# Antibody Fv design against a DUF3168 domain-containing protein from Rothia terrae

Target sequence: MNPTEFVQTVLSQAIDVPVHSQVPLQVPDTFLLHTMTANRPVANGPVTASMDTSFAISVISPSNAKAFAIAQKVTEIFEDIYEQGKEVGSSGLAYFSAEMLPLKQPNVSAVTEKLSHQYNAQYRLIIT

Starting Fv (heavy chain H: and light chain L:, each numbered sequentially): VH: EVQLQQSGAELARPGASVKLSCKASGYTITNYQMQWVKQRPGQGLEWIGAIATFIDFPRYIQNFKGKATLTADKSSSTAYMQLSSLASEDSAVYYCARGLYSTPGSGLAYWGQGTSVTVSS VL: DIVMTQSPASLSMAIGEKVTIRCITSTDVDDDLNWYQQKPGEPPKLLISETKKLAPGVPSRFSSSGYGTDFVFTIENMLSEDVADYYCLQHLTFVYTFGGGTKLEIK

In silico complex, binder last:
Amino acid sequence: MNPTEFVQTVLSQAIDVPVHSQVPLQVPDTFLLHTMTANRPVANGPVTASMDTSFAISVISPSNAKAFAIAQKVTEIFEDIYEQGKEVGSSGLAYFSAEMLPLKQPNVSAVTEKLSHQYNAQYRLIIT
Amino acid sequence: EVQLQQSGAELARPGASVKLSCKASGYTITNYQMQWVKQRPGQGLEWIGAIATFIDFPRYIQNFKGKATLTADKSSSTAYMQLSSLASEDSAVYYCARGLYSTPGSGLAYWGQGTSVTVSS
Amino acid sequence: DIVMTQSPASLSMAIGEKVTIRCITSTDVDDDLNWYQQKPGEPPKLLISETKKLAPGVPSRFSSSGYGTDFVFTIENMLSEDVADYYCLQHLTFVYTFGGGTKLEIK
Repeated sequence: MNPTEFVQTVLSQAIDVPVHSQVPLQVPDTFLLHTMTANRPVANGPVTASMDTSFAISVISPSNAKAFAIAQKVTEIFEDIYEQGKEVGSSGLAYFSAEMLPLKQPNVSAVTEKLSHQYNAQYRLIIT
Repeated sequence: EVQLQQSGAELARPGASVKLSCKASGYTITNYQMQWVKQRPGQGLEWIGAIATFIDFPRYIQNFKGKATLTADKSSSTAYMQLSSLASEDSAVYYCARGLYSTPGSGLAYWGQGTSVTVSS
Repeated sequence: DIVMTQSPASLSMAIGEKVTIRCITSTDVDDDLNWYQQKPGEPPKLLISETKKLAPGVPSRFSSSGYGTDFVFTIENMLSEDVADYYCLQHLTFVYTFGGGTKLEIK
């Protein structure tokens, strides 16, 4: 399972809002967006190629209560993957080094008619 | 059609453990969380916890941490709840439930028929 | 955990009267609040999701309003078939919580 598919599956199973890897044509009011921001081989990895993959995860909602609650869920899921050493791929390791921070003020979305609260974080996955 | 079929009534002694099952049909179990609810005779509903079945990620309300253990078997489309160290206050009907999938989500829309657990001293 | 305060705990109403049940949450739950009906010996039945969305097959005499922390459930023109226990549920967070319930009886 590639890193983007893994992130998509984990988020969409555990959080019952739309989860997208790119902005959809019909944008929901409340959703998760994840974007790969880096993907590189691990320089000193074993013969099996290991990938060092970074993701930006954005929580978008017109409701701050929803955006905050979803952001907490994302944090709990990835902390659980990291702390329990859950496998990503055949011998994967999850690591994250980001914090979910709100935007200071809601912005009018270019694709919605409503002001939206947004929480952003970046996570790093090492997949072997 | 979504259906949740629960296992039959349990009679247990104090200190024992029981494992309840909830077989799901009419949907792909790994696409939804399975949730569990307790109801003592003549009392209200208590939410126990839920499991995200794809990543095996259980969550519990504080009162049930250490009491309940949630698992799932994806191949048989069956969710399980084990109750440990049974006491008289664990005598109740236990329900499994699934949310109504929609954006922005839905809470507990589909319910099993319930399993009665009786702990006798 | 989010505390749900449901009132009244019990209510006796005559047929045709308006029933009002209130649910107060300890923190903002947006509109992620559901209402359930439970008759003796049956599992709970979803009546209203997301504060205002009637579940399929639920009569329009059932309604609910509110947002954030203060929610009201209403039955217009009570019928004998409405005798049941009623519960609110918040599902904003990973840990869901029910209100304490309201027993509705015919006077």

All structures and binding effects here were computed by a model, not measured.

## CDR-L3 and the CDR-H2 loop

The first step paired L:L92I with L:V95P. L:L92 lay against the target's K66 and A69 and made a backbone hydrogen bond to its K73, while L:V95 had no consistent contact. Engineered into the starting design, the mutations greatly loosened predicted binding. The variant could not be placed reliably on the target. A branch near the backbone or a rigid proline may have distorted CDR-L3, but the two effects could not be separated.

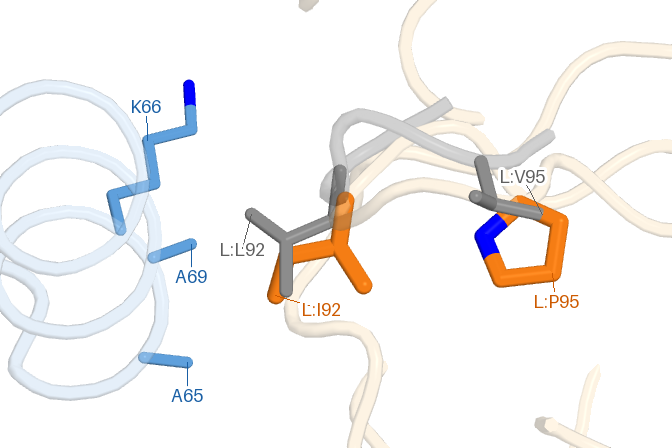
L:L92I and L:V95P, superimposed near the target's A65, K66 and A69, with old side chains gray, new ones orange and target residues blue. The close-ups each come from a single predicted structure, whose polar contacts are dashed; a bond that most other predictions lack is treated as absent in the text.

The next step, H:F57Y, added a hydroxyl to a ring that rested on the target's I77 and D80. The computed change in binding was a decrease. Tyrosine kept both contacts, but H:Q33 lost its hydrogen bond to the backbone of the target's A14, and H:A52 lost contact with the same residue. Accommodating the hydroxyl may have nudged the heavy chain out of position.

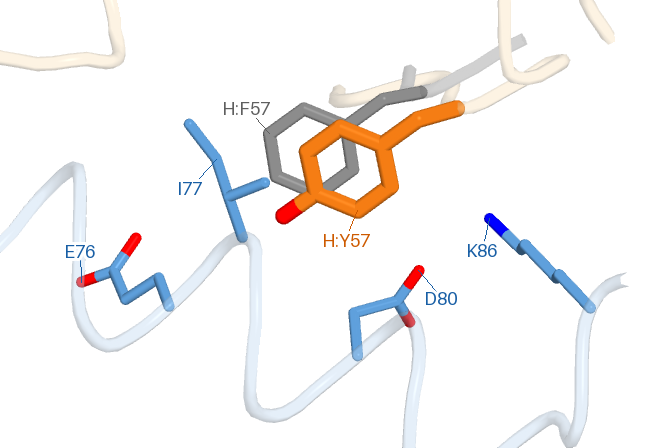
H:F57Y beside the target's E76, I77, D80 and K86.

H:F54L was then combined with H:T103G. H:F54 packed against the target's M1 and T9, and H:T103, in CDR-H3, had no lasting contact. Predicted affinity worsened sharply. No trustworthy bound structure emerged. Glycine could have made CDR-H3 too flexible, although the pairing left the cause open.

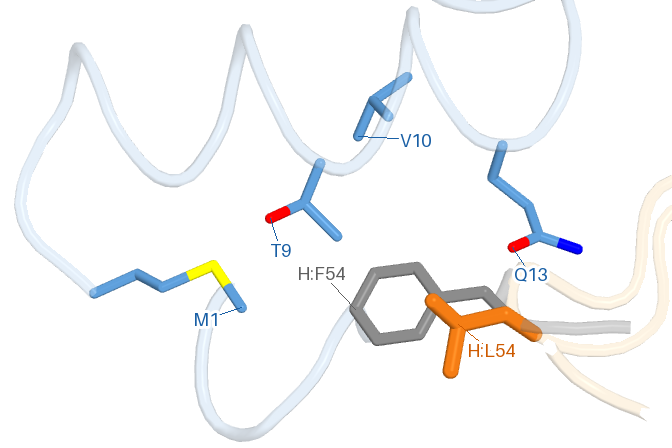
H:F54L near the target's M1, T9, V10 and Q13.

H:F54W and H:I55T altered that same ring and its neighbor. H:I55 touched the target's V10 and hydrogen-bonded through its backbone to the target's K86. Had these mutations been adopted, the target would have been held far more weakly, according to the model. The binding geometry was again uncertain. Tryptophan may have been too bulky, or threonine too polar for a site beside a valine.

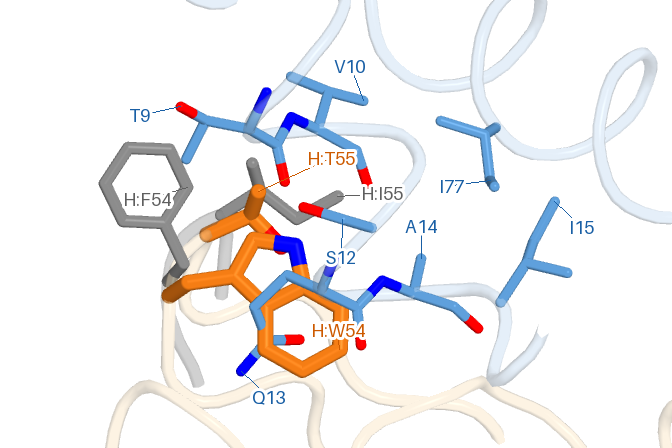
H:F54W and H:I55T, superimposed near the target's T9, V10, Q13 and I77.

The following step joined H:F54S to L:D30L. Besides the ring on the target's M1 and T9, this replaced an aspartate that hydrogen-bonded to the target's S63 and both packed and formed a salt bridge with its K66. Set against the starting design, the variant was predicted to be a much weaker binder. The model found no dependable placement, plausibly because a nonpolar contact and a charge pair were removed together. The starting design remained the current lead.

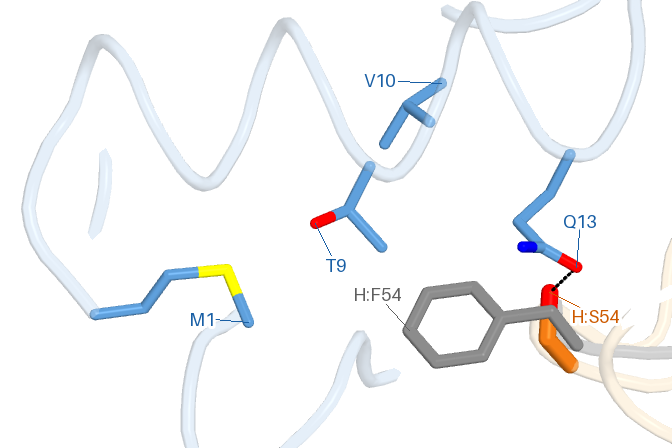
H:F54S near the target's M1, T9, V10 and Q13.

## CDR-H3 and the CDR-L3 aromatics

H:S102D put a negative charge at a CDR-H3 position that had no regular contact with the target. This variant's predicted binding was stronger than that of the current lead. The aspartate made no steady contact either, but nearby H:P104 now packed against the target's D16 and V17. The effect was probably indirect, perhaps through a loop shape that brought the proline onto the target. H:S102D was carried forward in the new lead.

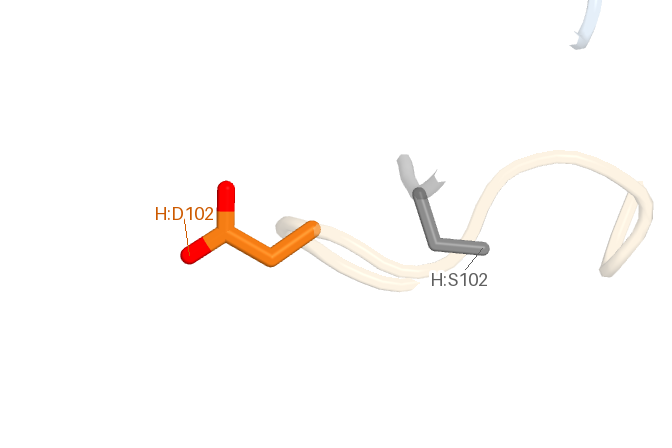
H:S102D, with the two binders superimposed and no target residue close enough to be drawn.

L:Y96R replaced a tyrosine that likewise had no consistent partner on the target. Built into the current lead, the mutation loosened modelled binding. Arginine formed a salt bridge with the target's D16, and L:H91 gained a hydrogen bond to it, but that acid also ended up near the like charge of L:D32. Meanwhile H:I55, H:F57 and H:P104 lost their contacts with the target's V10, I77 and D16, respectively. The new salt bridge apparently did not repay the repulsion and lost packing.

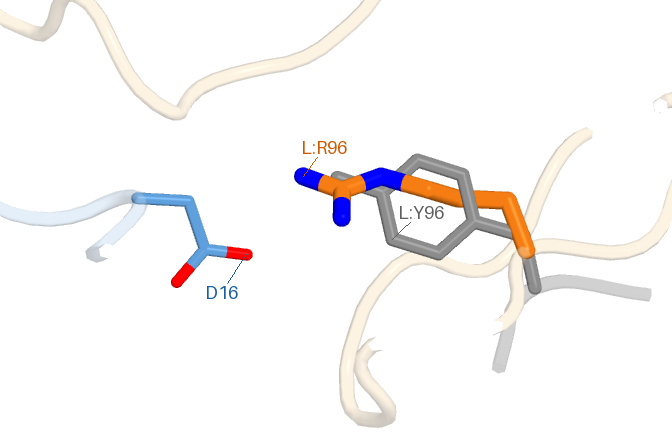
L:Y96R beside the target's D16.

L:F94W enlarged a ring that lay across the target's K73, E76 and I77. The predicted effect was a decrease in binding. Tryptophan still packed on the target's K73 and I77 and hydrogen-bonded to its E76, but H:P104 came away from the target's V17 and P18. The larger ring may have shifted the Fv enough to unseat CDR-H3.

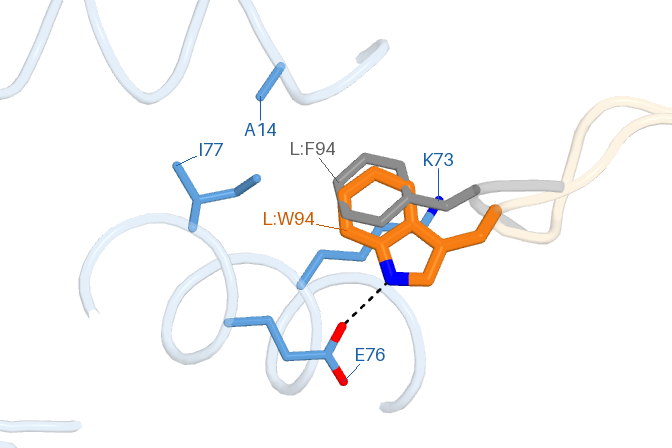
L:F94W among the target's A14, K73, E76 and I77.

## The polar contacts and the ring at H:57

H:Q33H and H:T53V were made together. In the current lead, H:Q33 only grazed the target's Q13 and A14, whereas H:T53 hydrogen-bonded to that Q13 through both backbone and side chain. Computed affinity for the target fell steeply. Histidine reached the backbone of the target's Q13, but valine made no stable contact and the Fv shifted. H:Y32 lost its backbone bond to the target's Q13, and H:F54 left the target's M1 and F6. Valine resembles threonine in shape but lacks its hydroxyl, so a lost anchor was a plausible cause, though histidine may also have contributed.

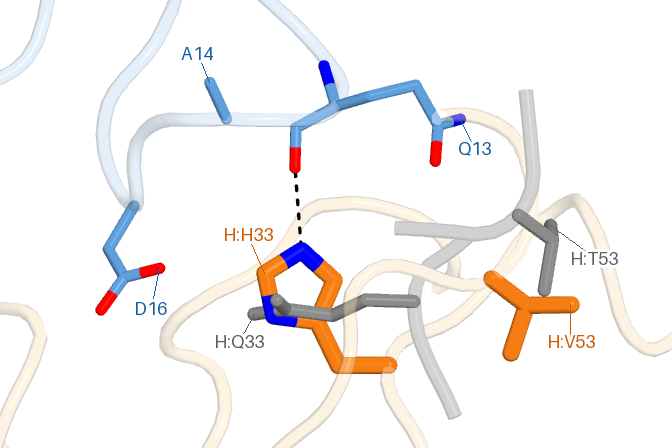
H:Q33H and H:T53V near the target's Q13, A14 and D16.

The next step combined H:T103H with L:D31Y. H:T103 just brushed the target's D16, and L:D31 formed a salt bridge with the target's K66. With these mutations adopted, the target was expected to be held much more weakly. Neither new side chain found a lasting partner. L:D30 lost its hydrogen bond to the target's S63 and its packing on K66, and H:G105 lost a backbone bond to the target's D16, although L:Y96 gained a bond there. Removing an acid may have loosened the grip around the lysine, but that mutation was not tested alone.

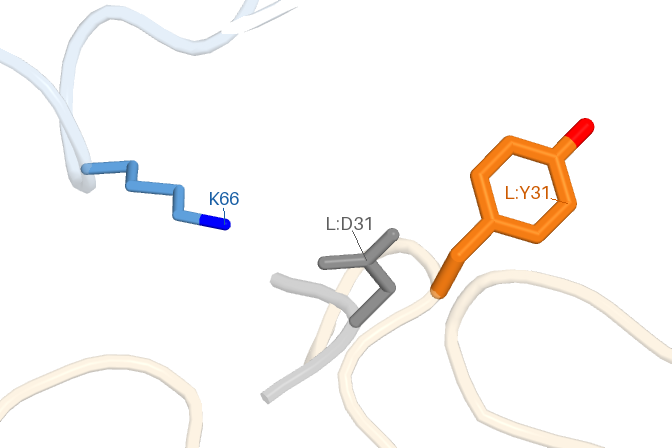
L:D31Y near the target's K66.

H:F57E put an acid in place of the ring, which in the current lead covered the target's E76, I77 and D80. Compared with that lead, the variant was a far weaker predicted binder. Glutamate formed a salt bridge with the target's K86 but sat close to its negatively charged D80, and the ring's packing was gone. Other contacts rearranged, with H:F54 leaving the target's F6 and H:P104 leaving its P18. Repulsion and the loss of nonpolar surface probably outweighed the new charge pair.

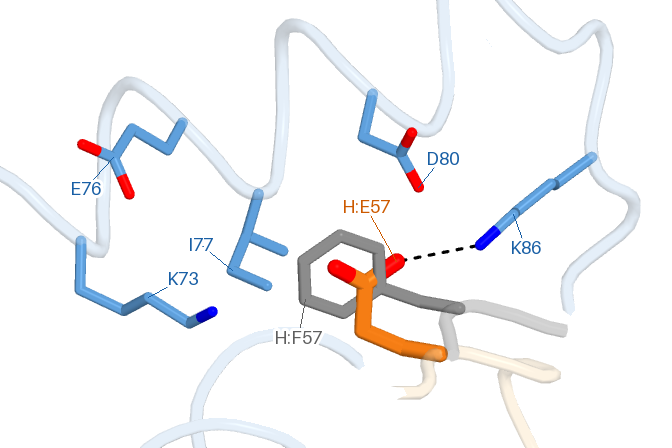
H:F57E among the target's E76, I77, D80 and K86.

L:D31E and L:D32Y changed two aspartates that each formed a salt bridge with the target's K66. The pair's modelled binding was far weaker than that of the current lead. No reliable complex was obtained, so the new contacts were unknown. One mutation lengthened an acid and the other replaced an acid with a bulky neutral ring, and either could have disturbed the cluster around the lysine.

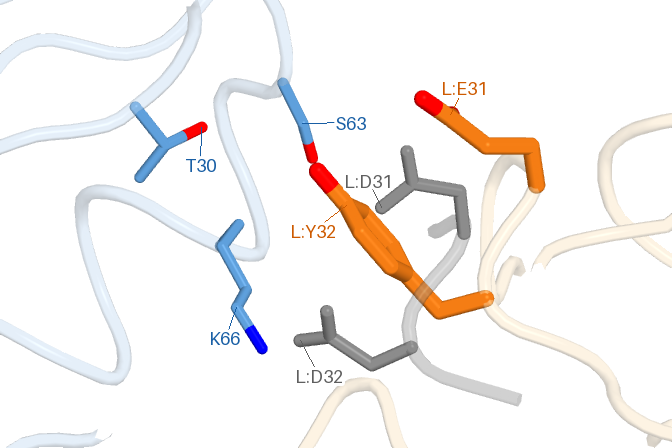
L:D31E and L:D32Y near the target's T30, S63 and K66.

## Nonpolar packing in the heavy chain

H:F57L and H:P104A reduced two side chains. H:F57 rested on the target's E76, I77 and D80, and H:P104 on its D16, V17 and P18. Introduced into the current lead, the mutations loosened predicted binding. Leucine reached only the target's D80 and alanine only its D16. H:I55 also lost the target's V10, and L:E50 lost a salt bridge with the target's K66. Both smaller residues covered less surface, which probably explained the decline, though their shares were unknown.

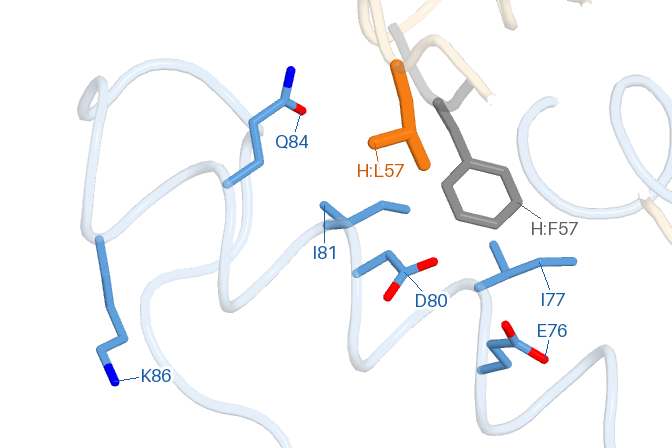
H:F57L near the target's E76, I77, D80 and I81.

H:A52I was paired with H:F54L. H:A52 touched only the target's A14, while H:F54 by now packed on the target's M1, F6, T9, V10 and V88 and made a backbone hydrogen bond to its Q13. The computed change in binding was an increase. Isoleucine reached the target's Q13, A14 and I77, and leucine kept all of the ring's packing partners except V88. H:Q33 gained hydrogen bonds and packing with the target's Q13, while H:Y32 and H:G105 lost backbone bonds to the target's Q13 and D16, respectively.

Isoleucine may have filled space that alanine left empty, with leucine adjusting the fit alongside it. H:F54L had fared poorly with H:T103G in the starting design, so its effect seemed to depend on the accompanying changes, and neither mutation could be credited alone. Both were carried forward.

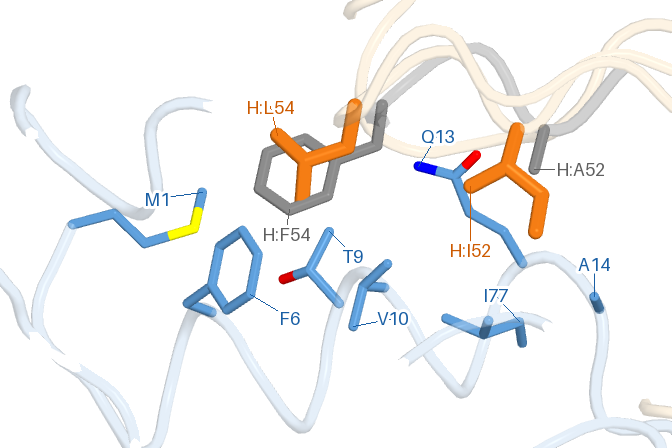
H:A52I and H:F54L among the target's M1, F6, T9, V10, Q13, A14 and I77.

## The resulting design and the target's preferences

The best design carried H:A52I, H:F54L and H:S102D. It was predicted to bind far better than the starting Fv, with a confidently modelled interface.

Final sequence: VH: EVQLQQSGAELARPGASVKLSCKASGYTITNYQMQWVKQRPGQGLEWIGAIITLIDFPRYIQNFKGKATLTADKSSSTAYMQLSSLASEDSAVYYCARGLYDTPGSGLAYWGQGTSVTVSS VL: DIVMTQSPASLSMAIGEKVTIRCITSTDVDDDLNWYQQKPGEPPKLLISETKKLAPGVPSRFSSSGYGTDFVFTIENMLSEDVADYYCLQHLTFVYTFGGGTKLEIK

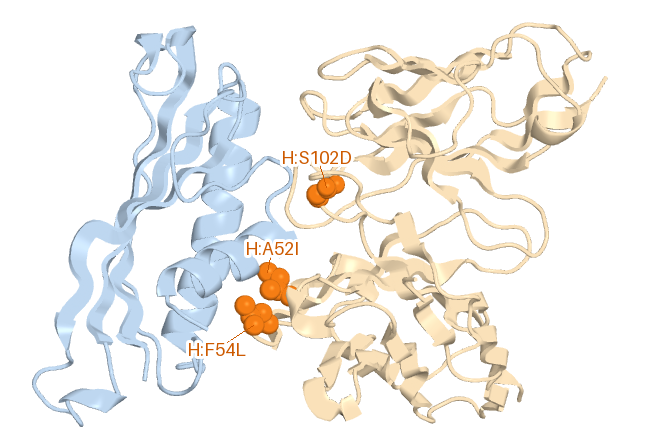
The whole final complex, with the target pale blue, the binder pale orange and side chains that differ from the start shown as orange spheres.

The predictions favored nonpolar side chains in CDR-H2: H:I52 by the target's A14 and I77, H:L54 over its M1, F6, T9 and V10, and H:I55 against its F6, V10 and I81. Phenylalanine was preferred at both H:57 and L:94, each touching the target's E76 and I77, with L:L92 beside the target's K66 and A69. In CDR-H3, the model favored H:P104 on the target's D16 to P18, apparently helped by aspartate at H:102.

Among the polar contacts, the predictions favored keeping hydrogen bonds to the target's Q13 from H:Q33, H:T53 and the backbone of H:T30, along with the acids L:D30, L:D31, L:D32 and L:E50 around the target's K66. They argued against thinning that acidic cluster, placing an acid beside the target's D80, enlarging the rings at H:57 or L:94, and trading established packing for a single new salt bridge or hydrogen bond.